How does an antibody grip a surface that mixes exposed greasy side chains with closely spaced charges of both signs? That was the problem posed by this site on a MoaD/ThiS family protein, where hydrophobic strand residues lie alongside a charged loop and a tail with two aromatic rings. All structures and outcomes here were computed, not measured.

The target: MELGSIKIRKDGKTIIVDEDATAREIKRILNLPPDSVLINARNEAIRDDERIGDKVHDGESVGAIPSYVKW

The starting antibody variable domains: VH: EVKLEESGGGLVQPGGSMKLSCVASGFTFNNVGINWVRQSPEKGLEWVAEIDLYEDLGVTYYAESVKGRFTISSDKSKRSVYLQMNNLRAEDTGIYFCSLSIKKANYWGQGTLVTVSS VL: QAVVTQESALTTSPGETVTLTCRSSTGAVTEKNYANWVQEKPDHLFTGLIGGTSNRTPGVPARFSGSLIGDKAALTITGAQTDDEAIYFCALVHDLLWVFGGGTKLTVL

In silico complex, binder last:
């Protein structure tokens, strides 16, 4: 694993990404809807332009919810 | 009838902690966003935090001014949302309202006063 | 950070139609900003009027309507009443976060 990279898990899949990647990029890599909200294992929302390394630990599982459920 | 009732406010010294509660009734306690919003003379209305109840999840969002100090949580069995406030500052003083945000409606509670003063 | 701007004050008369607006510093307001409108009356009494741009909260009088007009969210009061004298706030979602406007004081003379 390269320095500054983290593992992210979703639905039994693991990807290795730059810790500076944005949640928008992670959603594209995971083939998630662009209007979904990425969440960490503590159920904190990760906004599209937030740096993934600030909210997700190495090896952590992530989830997603539809944004429209709160409106 | 939708009702939201806040409690837990009071006087606290800077650096102290306080926990607010919001008890909700009159709607299905899922697929909703429950917010804390505060009002002060200096800043008007300021959104503080939200918890979105979806399936078995409570997804949380925070204003930058409170991130790392405040924690929003819920207890579905008690139909309650909480705001744990730590390391309080004078600028956190205000009336704190619980607000329900759903697709077709916007409901507010009566508010609970938080005063952060020496 | 996005800034949400409202008229500071407006004056109308009973029976007239008045429109309050809500502008975003980041661009045009759309349905994706989920505009909310809330009324404040004395003793910090807040009543939610509109959710999701145009959806009137149950129990709110039909004279209140929400819409998008041009690049702004709008609250229209059709046939204003003296009891509508209040402060009206809008709130918009920007990047998943709510931002409140400064409020409009509506005077009904």
């Amino acid at each position: 694993m390269e320095l500054g990279s983290i593992k992210i898990r979703k639905d039994g899949k693991t990807i290795i990404v730059d810790e500076d990647a944005t949640a928008r990029e992670i959603k594209r890599i995971l083939n998630l809807p662009p209007d979904s909200v990425l969440i960490n294992a503590r159920n904190e929302a990760i906004r599209d332009d937030e740096r993934i390394g600030d909210k997700v630990h190495d090896g952590e599982s992530v989830g997603a919810i539809p944004s429209y459920v709160k409106w | 009838e939708v009702k939201l009732e806040e409690s837990g406010g009071g006087l606290v010294q800077p650096g102290g902690s306080m926990k607010l509660s919001c008890v909700a009734s009159g709607f299905t306690f899922n697929n909703v966003g429950i917010n804390w919003v505060r009002q002060s003379p200096e800043k008007g209305l300021e959104w503080v935090a939200e918890i979105d109840l979806y399936e078995d999840l409570g997804v949380t969002y925070y204003a930058e001014s409170v991130k790392g100090r405040f924690t929003i949580s819920s207890d579905k069995s008690k139909r309650s949302v909480y705001l744990q406030m730590n390391n309080l500052r004078a600028e956190d003083t205000g009336i704190y309202f619980c607000s329900l945000s759903i697709k077709k409606a916007n409901y507010w509670g009566q508010g609970t006063l938080v005063t952060v003063s020496s | 950070q996005a800034v949400v701007t409202q008229e500071s004050a407006l004056t109308t008369s009973p029976g007239e139609t008045v429109t309050l607006t809500c502008r975003s510093s980041t661009g045009a307001v759309t349905e994706k900003n989920y505009a909310n409108w809330v009324q404040e009356k004395p003793d910090h009494l807040f009543t939610g009027l509109i959710g999701g741009t145009s959806n009137r909260t149950p129990g709110v009088p039909a004279r209140f309507s929400g819409s998008l007009i041009g690049d702004k969210a709008a609250l229209t009061i059709t046939g204003a009443q003296t009891d509508d004298e209040a402060i009206y706030f809008c709130a918009l979602v920007h990047d998943l976060l709510w931002v409140f406007g400064g409020g409009t004081k509506l005077t009904v003379l």

Numbering runs sequentially along each chain. In the starting model, the heavy-chain CDR-H2 loop lay against the target's Ile39, Ala45 and Ile65, while light-chain CDR-L3 met the target's Arg47. Both chains reached the target's tail around Lys70 and Trp71. Each variant was compared with its parent, the best design up to that point.

Changing light-chain Trp98 to Glu, in CDR-L3, improved affinity in silico. Neither residue made a steady target contact, and heavy-chain Asp52 lost its salt bridge to the target's Lys70, so the contacts do not explain the gain. This variant became the parent.

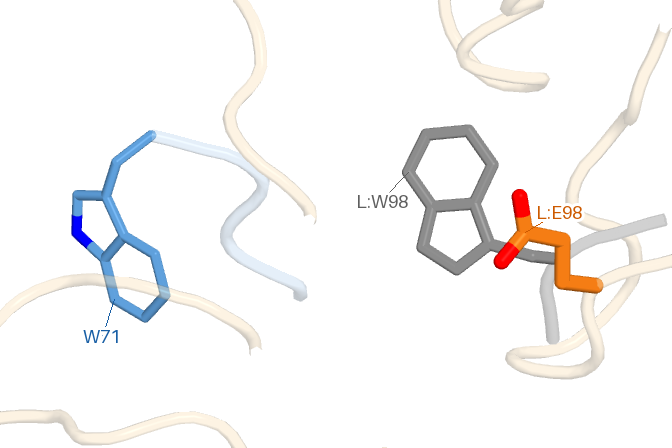
Light-chain Trp98 to Glu near target Trp71, with the old side chain gray, the new one orange and target residues blue. These views use one predicted model apiece and draw its polar contacts as dashes; the text follows the consensus of the predictions, so the two can differ.

With heavy-chain Val32 to Leu, heavy-chain Ile102 to Leu and light-chain Tyr34 to His, the predicted interaction suffered badly. In CDR-L1, Tyr34 had hydrogen-bonded to the backbone of the target's Tyr68 and rested against Tyr68 and Lys70; histidine lay against Trp71 instead. Leu32 lost a faint contact with the target's Trp71, and position 102 still only grazed the tail. The lost hydrogen bond is a plausible cause, though it was not isolated.

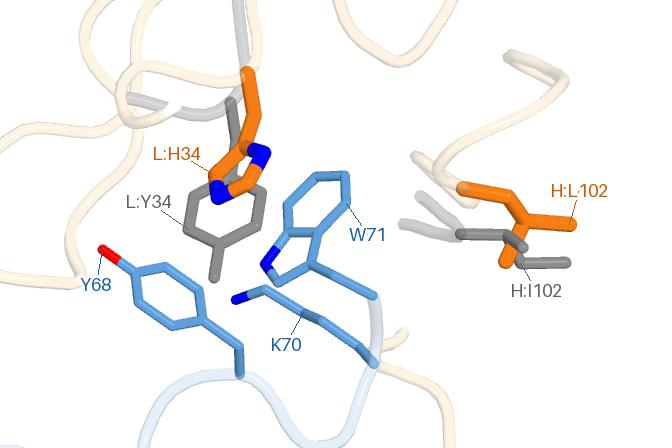
Light-chain Tyr34 to His and heavy-chain Ile102 to Leu, with target Tyr68, Lys70 and Trp71.

After light-chain Val93 to Leu, predicted affinity stood below the parent's. This CDR-L3 valine had nestled against the target's Tyr68, whereas leucine found no steady contact. Heavy-chain Glu50 also lost its salt bridge to the target's Lys70, suggesting that the longer side chain unsettled the tail.

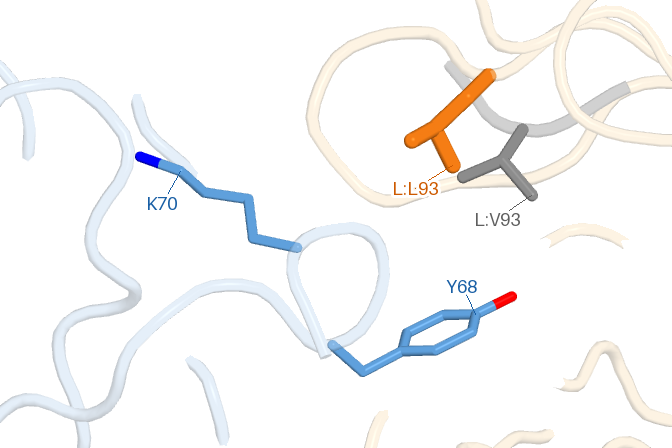
Light-chain Val93 to Leu, with target Tyr68 and Lys70.

I'd call heavy-chain Tyr54 to Trp with light-chain Leu96 to Ile a heavy loser for predicted binding. In CDR-H2, Trp54 kept the target's Ile65 and Pro66 but let go of Trp71. In CDR-L3, Ile96 kept the target's Val37 and Arg47 but traded Tyr68 for Ala45. Each gave up an aromatic partner, and either loss could have mattered.

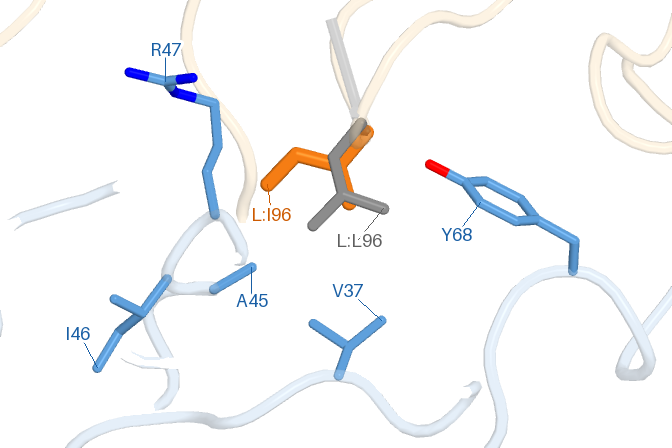
Light-chain Leu96 to Ile, with target Val37, Ala45, Ile46, Arg47 and Tyr68.

Taken alone, heavy-chain Val32 to Ile was predicted to bind less tightly than the parent. Like leucine earlier, isoleucine lost this CDR-H1 position's glancing contact with the target's Trp71. There may be little room here for an extra carbon.

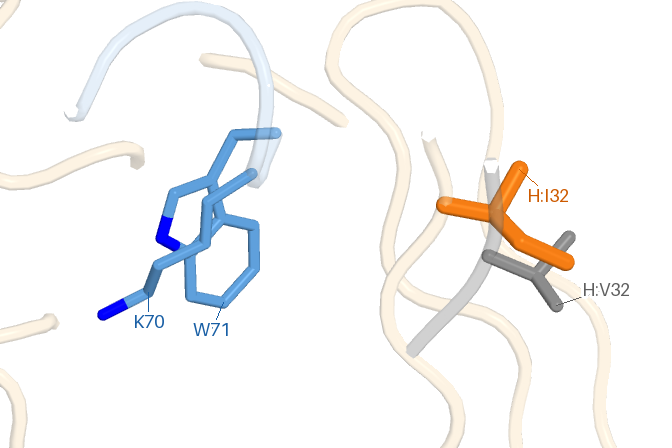
Heavy-chain Val32 to Ile, with target Lys70 and Trp71.

Light-chain Tyr34 to Gln was a regression in computed binding. Glutamine only brushed the target's Val69 and Lys70, losing both the ring packing and the hydrogen bond to the Tyr68 backbone. Tyrosine offers a broad flat face tipped with a hydroxyl, and a flexible amide apparently could not replace that combination.

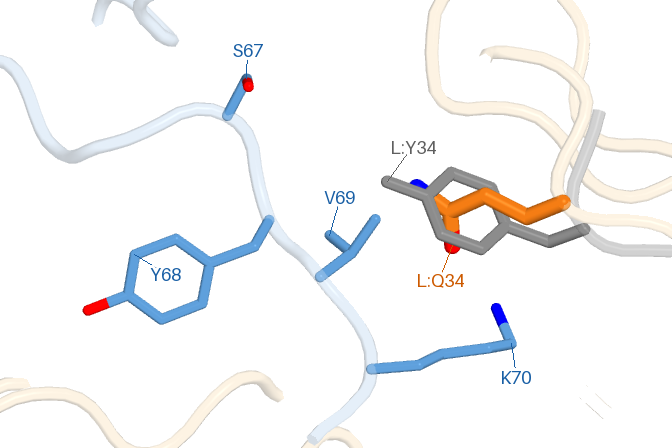
Light-chain Tyr34 to Gln, with target Ser67, Tyr68, Val69 and Lys70.

Combining heavy-chain Ser101 to Glu, light-chain Tyr34 to His and light-chain Leu96 to Pro sharply reduced affinity in silico. The complex could not be modelled reliably, leaving no new contacts to read. Ser101 in CDR-H3 had only skimmed the target's Lys70, but Tyr34 and Leu96 had both supported its Tyr68, so replacing them together may have been costly.

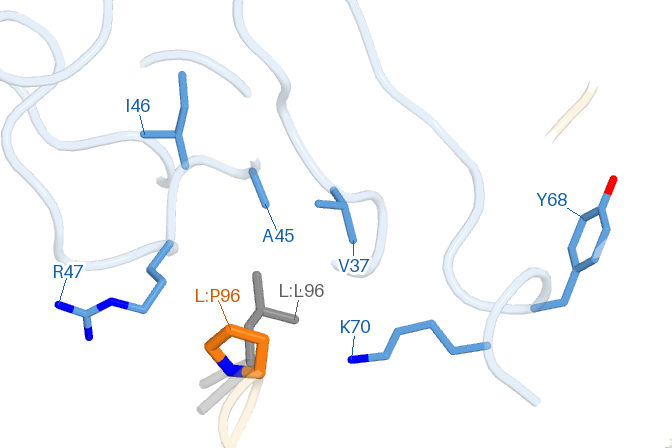
Light-chain Leu96 to Pro, with target Val37, Ala45, Ile46, Arg47, Tyr68 and Lys70.

With heavy-chain Asp52 to Leu, in CDR-H2, the modelled interaction suffered. Aspartate had lain against the target's Trp71, while leucine turned to Tyr68. The light chain picked up contacts, but the salt bridge from heavy-chain Glu50 to the target's Lys70 disappeared again. Added grease seemingly did not repay that disruption.

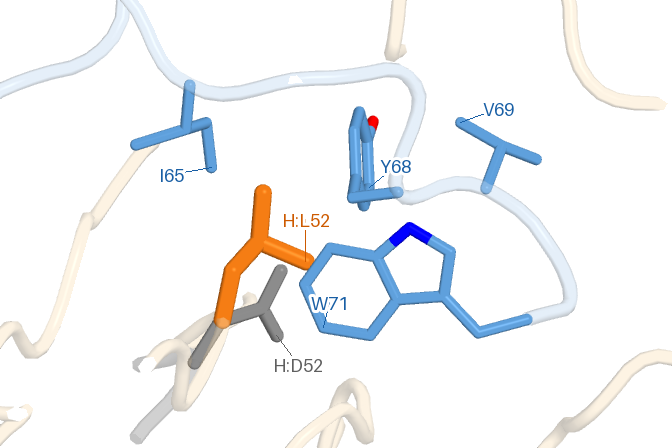
Heavy-chain Asp52 to Leu, with target Ile65, Tyr68, Val69 and Trp71.

Predicted affinity after heavy-chain Asn35 to Met fell below the parent's. This CDR-H1 asparagine had sat just within reach of the target's Lys70, and methionine made no lasting contact. A polar amide is probably the better neighbour for a charged amine.

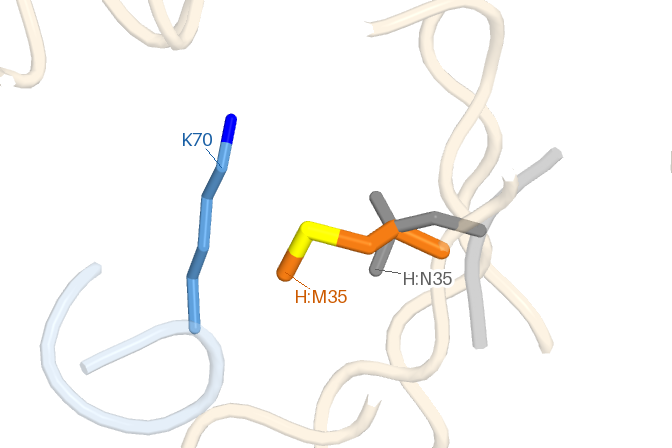
Heavy-chain Asn35 to Met, with target Lys70.

I'd count light-chain Asp95 to Trp as a major loss for predicted binding. This CDR-L3 aspartate had pressed against the target's Arg47, formed a salt bridge with it and hydrogen-bonded to the Asp48 backbone. Tryptophan merely leaned on Asp48. Those polar bonds seem to have been worth the discomfort of sitting near the target's acidic Asp48 and Asp49.

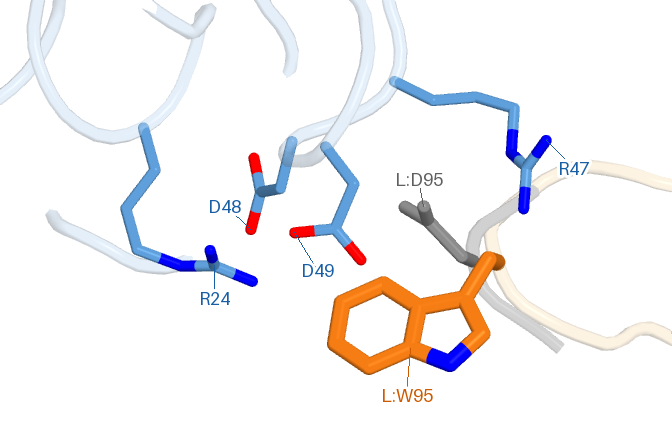
Light-chain Asp95 to Trp, with target Arg24, Arg47, Asp48 and Asp49.

Taken together, heavy-chain Asn30 to Asp and Asp52 to Ser were predicted to bind more tightly than the parent. Ser52 hydrogen-bonded to the target's Trp71, where aspartate had only packed, while position 30 in CDR-H1 had no steady contact before or after. The small hydroxyl is the likelier explanation, although it was not tested separately. Both substitutions were carried forward.

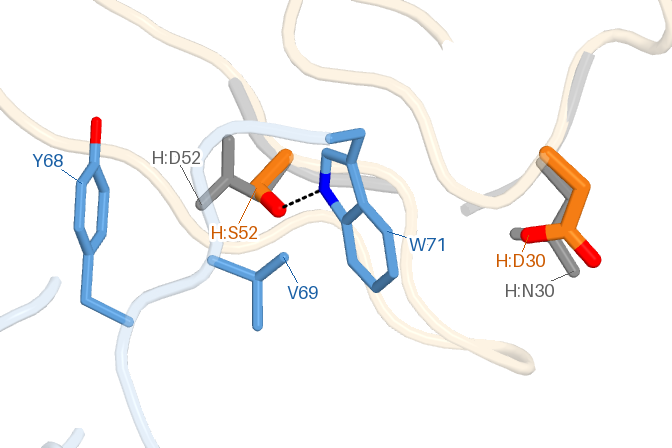
Heavy-chain Asp52 to Ser and Asn30 to Asp, with target Tyr68, Val69 and Trp71.

Light-chain Asp95 to Gln marked a steep regression in computed binding. Glutamine only grazed the target's Arg24, Arg47 and Asp48, with neither the salt bridge nor the backbone hydrogen bond. Alongside the tryptophan result, this suggests that polarity is not enough and the short, charged side chain matters.

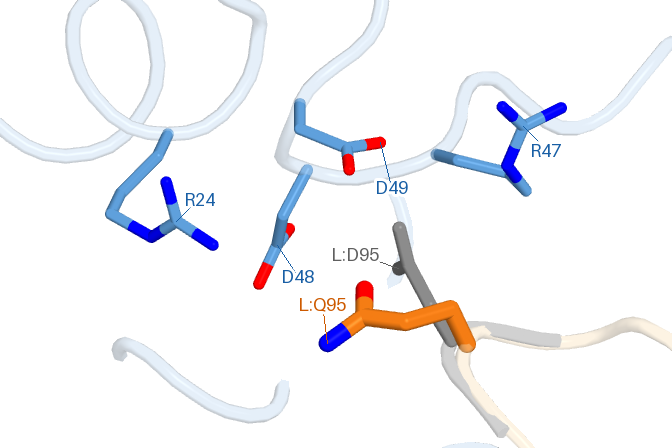
Light-chain Asp95 to Gln, with target Arg24, Arg47, Asp48 and Asp49.

Changing heavy-chain Val59 to Gly greatly lowered affinity in silico, and no trustworthy bound arrangement emerged. This CDR-H2 valine had covered the target's Ile39, Ala45 and Ile65. Glycine would leave that hydrophobic patch unfilled and might also loosen the neighbouring heavy-chain Thr60, which had paired backbone to backbone with the target.

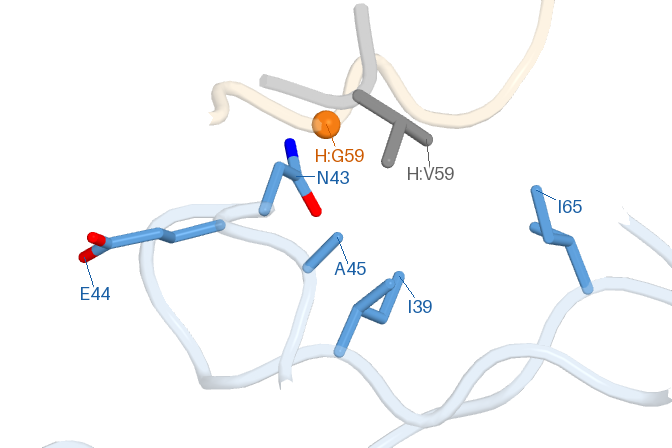
Heavy-chain Val59 to Gly, laid onto the parent's pose, with target Ile39, Asn43, Glu44, Ala45 and Ile65.

With heavy-chain Leu53 to Ile, Glu55 to Lys and Ser101 to His, the predicted interaction benefited. His101 settled against the target's Lys70 and Trp71, which serine had only skimmed. In CDR-H2, position 53 stayed marginal and position 55 stayed out of steady contact. Elsewhere in the heavy chain, Asn35 gained a hydrogen bond to the target's Lys70, Val32 a backbone hydrogen bond to its Trp71, and Leu57 a contact with its Asn43, while Tyr54 and Glu50 lost some packing. The histidine ring may have organised the tail, but the credit belongs to the trio, which formed the new parent.

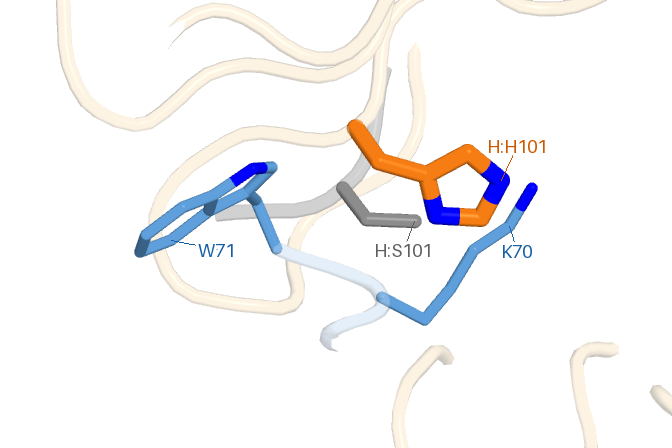
Heavy-chain Ser101 to His, with target Lys70 and Trp71.

After heavy-chain Ile102 to Thr and light-chain Leu96 to Ile, predicted affinity stood far below the parent's, with no dependable model of the complex. Ile102 in CDR-H3 had hardly reached the target's Trp71, whereas Leu96 had spanned its Val37, Arg47 and Tyr68. Every variant replacing Leu96 fared badly, although each carried other substitutions too.

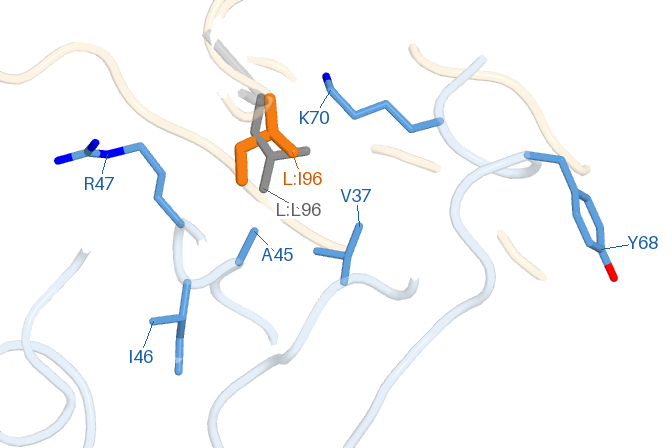
Light-chain Leu96 to Ile, with target Val37, Ala45, Ile46, Arg47, Tyr68 and Lys70.

I'd call heavy-chain Asn31 to Gly roughly neutral for predicted binding. Packing between this CDR-H1 position and the target's Trp71 faded to a faint touch, so that contact probably contributed little. The parent kept its asparagine.

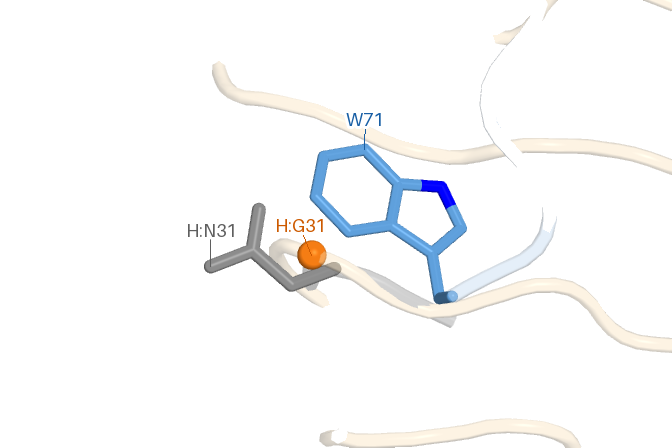
Heavy-chain Asn31 to Gly, with target Trp71.

Together, light-chain Tyr34 to Leu, Val93 to Thr and Leu97 to Gly were expected to bind much less tightly than the parent. Leu34 met only the target's Val69, Thr93 lost its Tyr68, and Gly97 lost its Arg47. Heavy-chain Asn35 and Ser52 also lost their hydrogen bonds to the tail. Some heavy-chain packing returned, apparently too little to compensate.

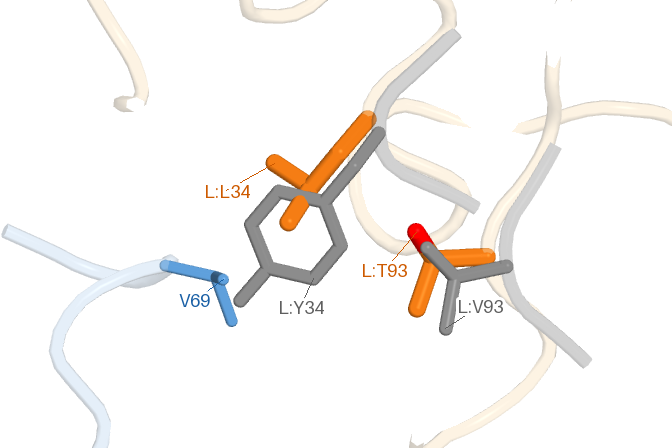
Light-chain Tyr34 to Leu and Val93 to Thr, with target Val69 and the parent laid onto the new pose.

Heavy-chain Asn31 to Trp with Ser52 to Pro was a large regression in computed binding, and the bound arrangement was too uncertain to interpret. Both original residues had met the target's Trp71. Proline cannot supply serine's hydroxyl, and a bulky ring at position 31 might crowd the tail, but the two effects cannot be separated.

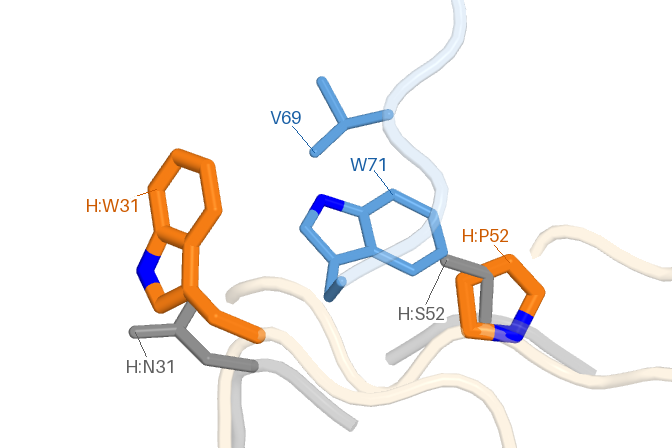
Heavy-chain Ser52 to Pro and Asn31 to Trp, with target Val69 and Trp71.

The best design overall carried light-chain Trp98 to Glu, plus heavy-chain Asn30 to Asp, Asp52 to Ser, Leu53 to Ile, Glu55 to Lys and Ser101 to His. It was predicted to bind far better than the start, with a confidently modelled interface in which light-chain Glu98 now formed a salt bridge with the target's Lys70.

Its sequences: VH: EVKLEESGGGLVQPGGSMKLSCVASGFTFDNVGINWVRQSPEKGLEWVAEISIYKDLGVTYYAESVKGRFTISSDKSKRSVYLQMNNLRAEDTGIYFCSLHIKKANYWGQGTLVTVSS VL: QAVVTQESALTTSPGETVTLTCRSSTGAVTEKNYANWVQEKPDHLFTGLIGGTSNRTPGVPARFSGSLIGDKAALTITGAQTDDEAIYFCALVHDLLEVFGGGTKLTVL

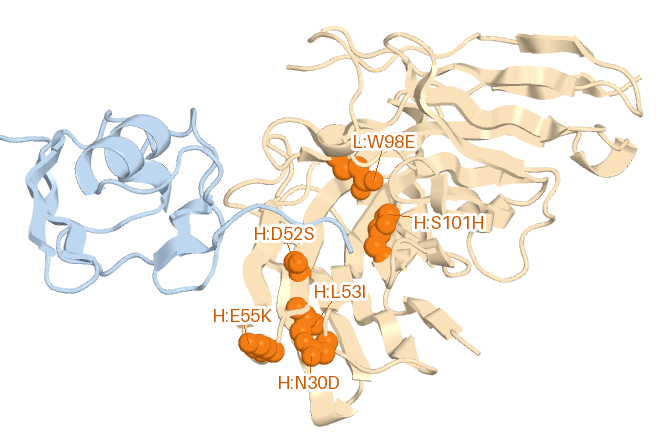
The final complex, with the target pale blue, the binder pale orange and side chains that differ from the start shown as orange spheres.

So what does this target want? The predictions favor a closely fitted cradle for its tail. The target's Tyr68 is served by a hydrogen-bonding ring at light-chain Tyr34 and by aliphatic side chains at light-chain Val93 and Leu96. Its Lys70 draws acids at heavy-chain Glu50 and light-chain Glu98, plus an amide at heavy-chain Asn35. Its Trp71 sits well with a small hydroxyl at heavy-chain Ser52 and a ring at heavy-chain His101, though both arrived with other substitutions.

Beyond the tail, the predictions favor a short acid at light-chain Asp95 for the target's Arg47, and a hydrophobic side chain at heavy-chain Val59 for its Ala45 and Ile65, beside the backbone pairing of heavy-chain Thr60. They argue against removing that charge or that hydrophobic cover, replacing light-chain Tyr34, enlarging heavy-chain Val32 or light-chain Val93, or putting greasy side chains at heavy-chain positions 35 and 52.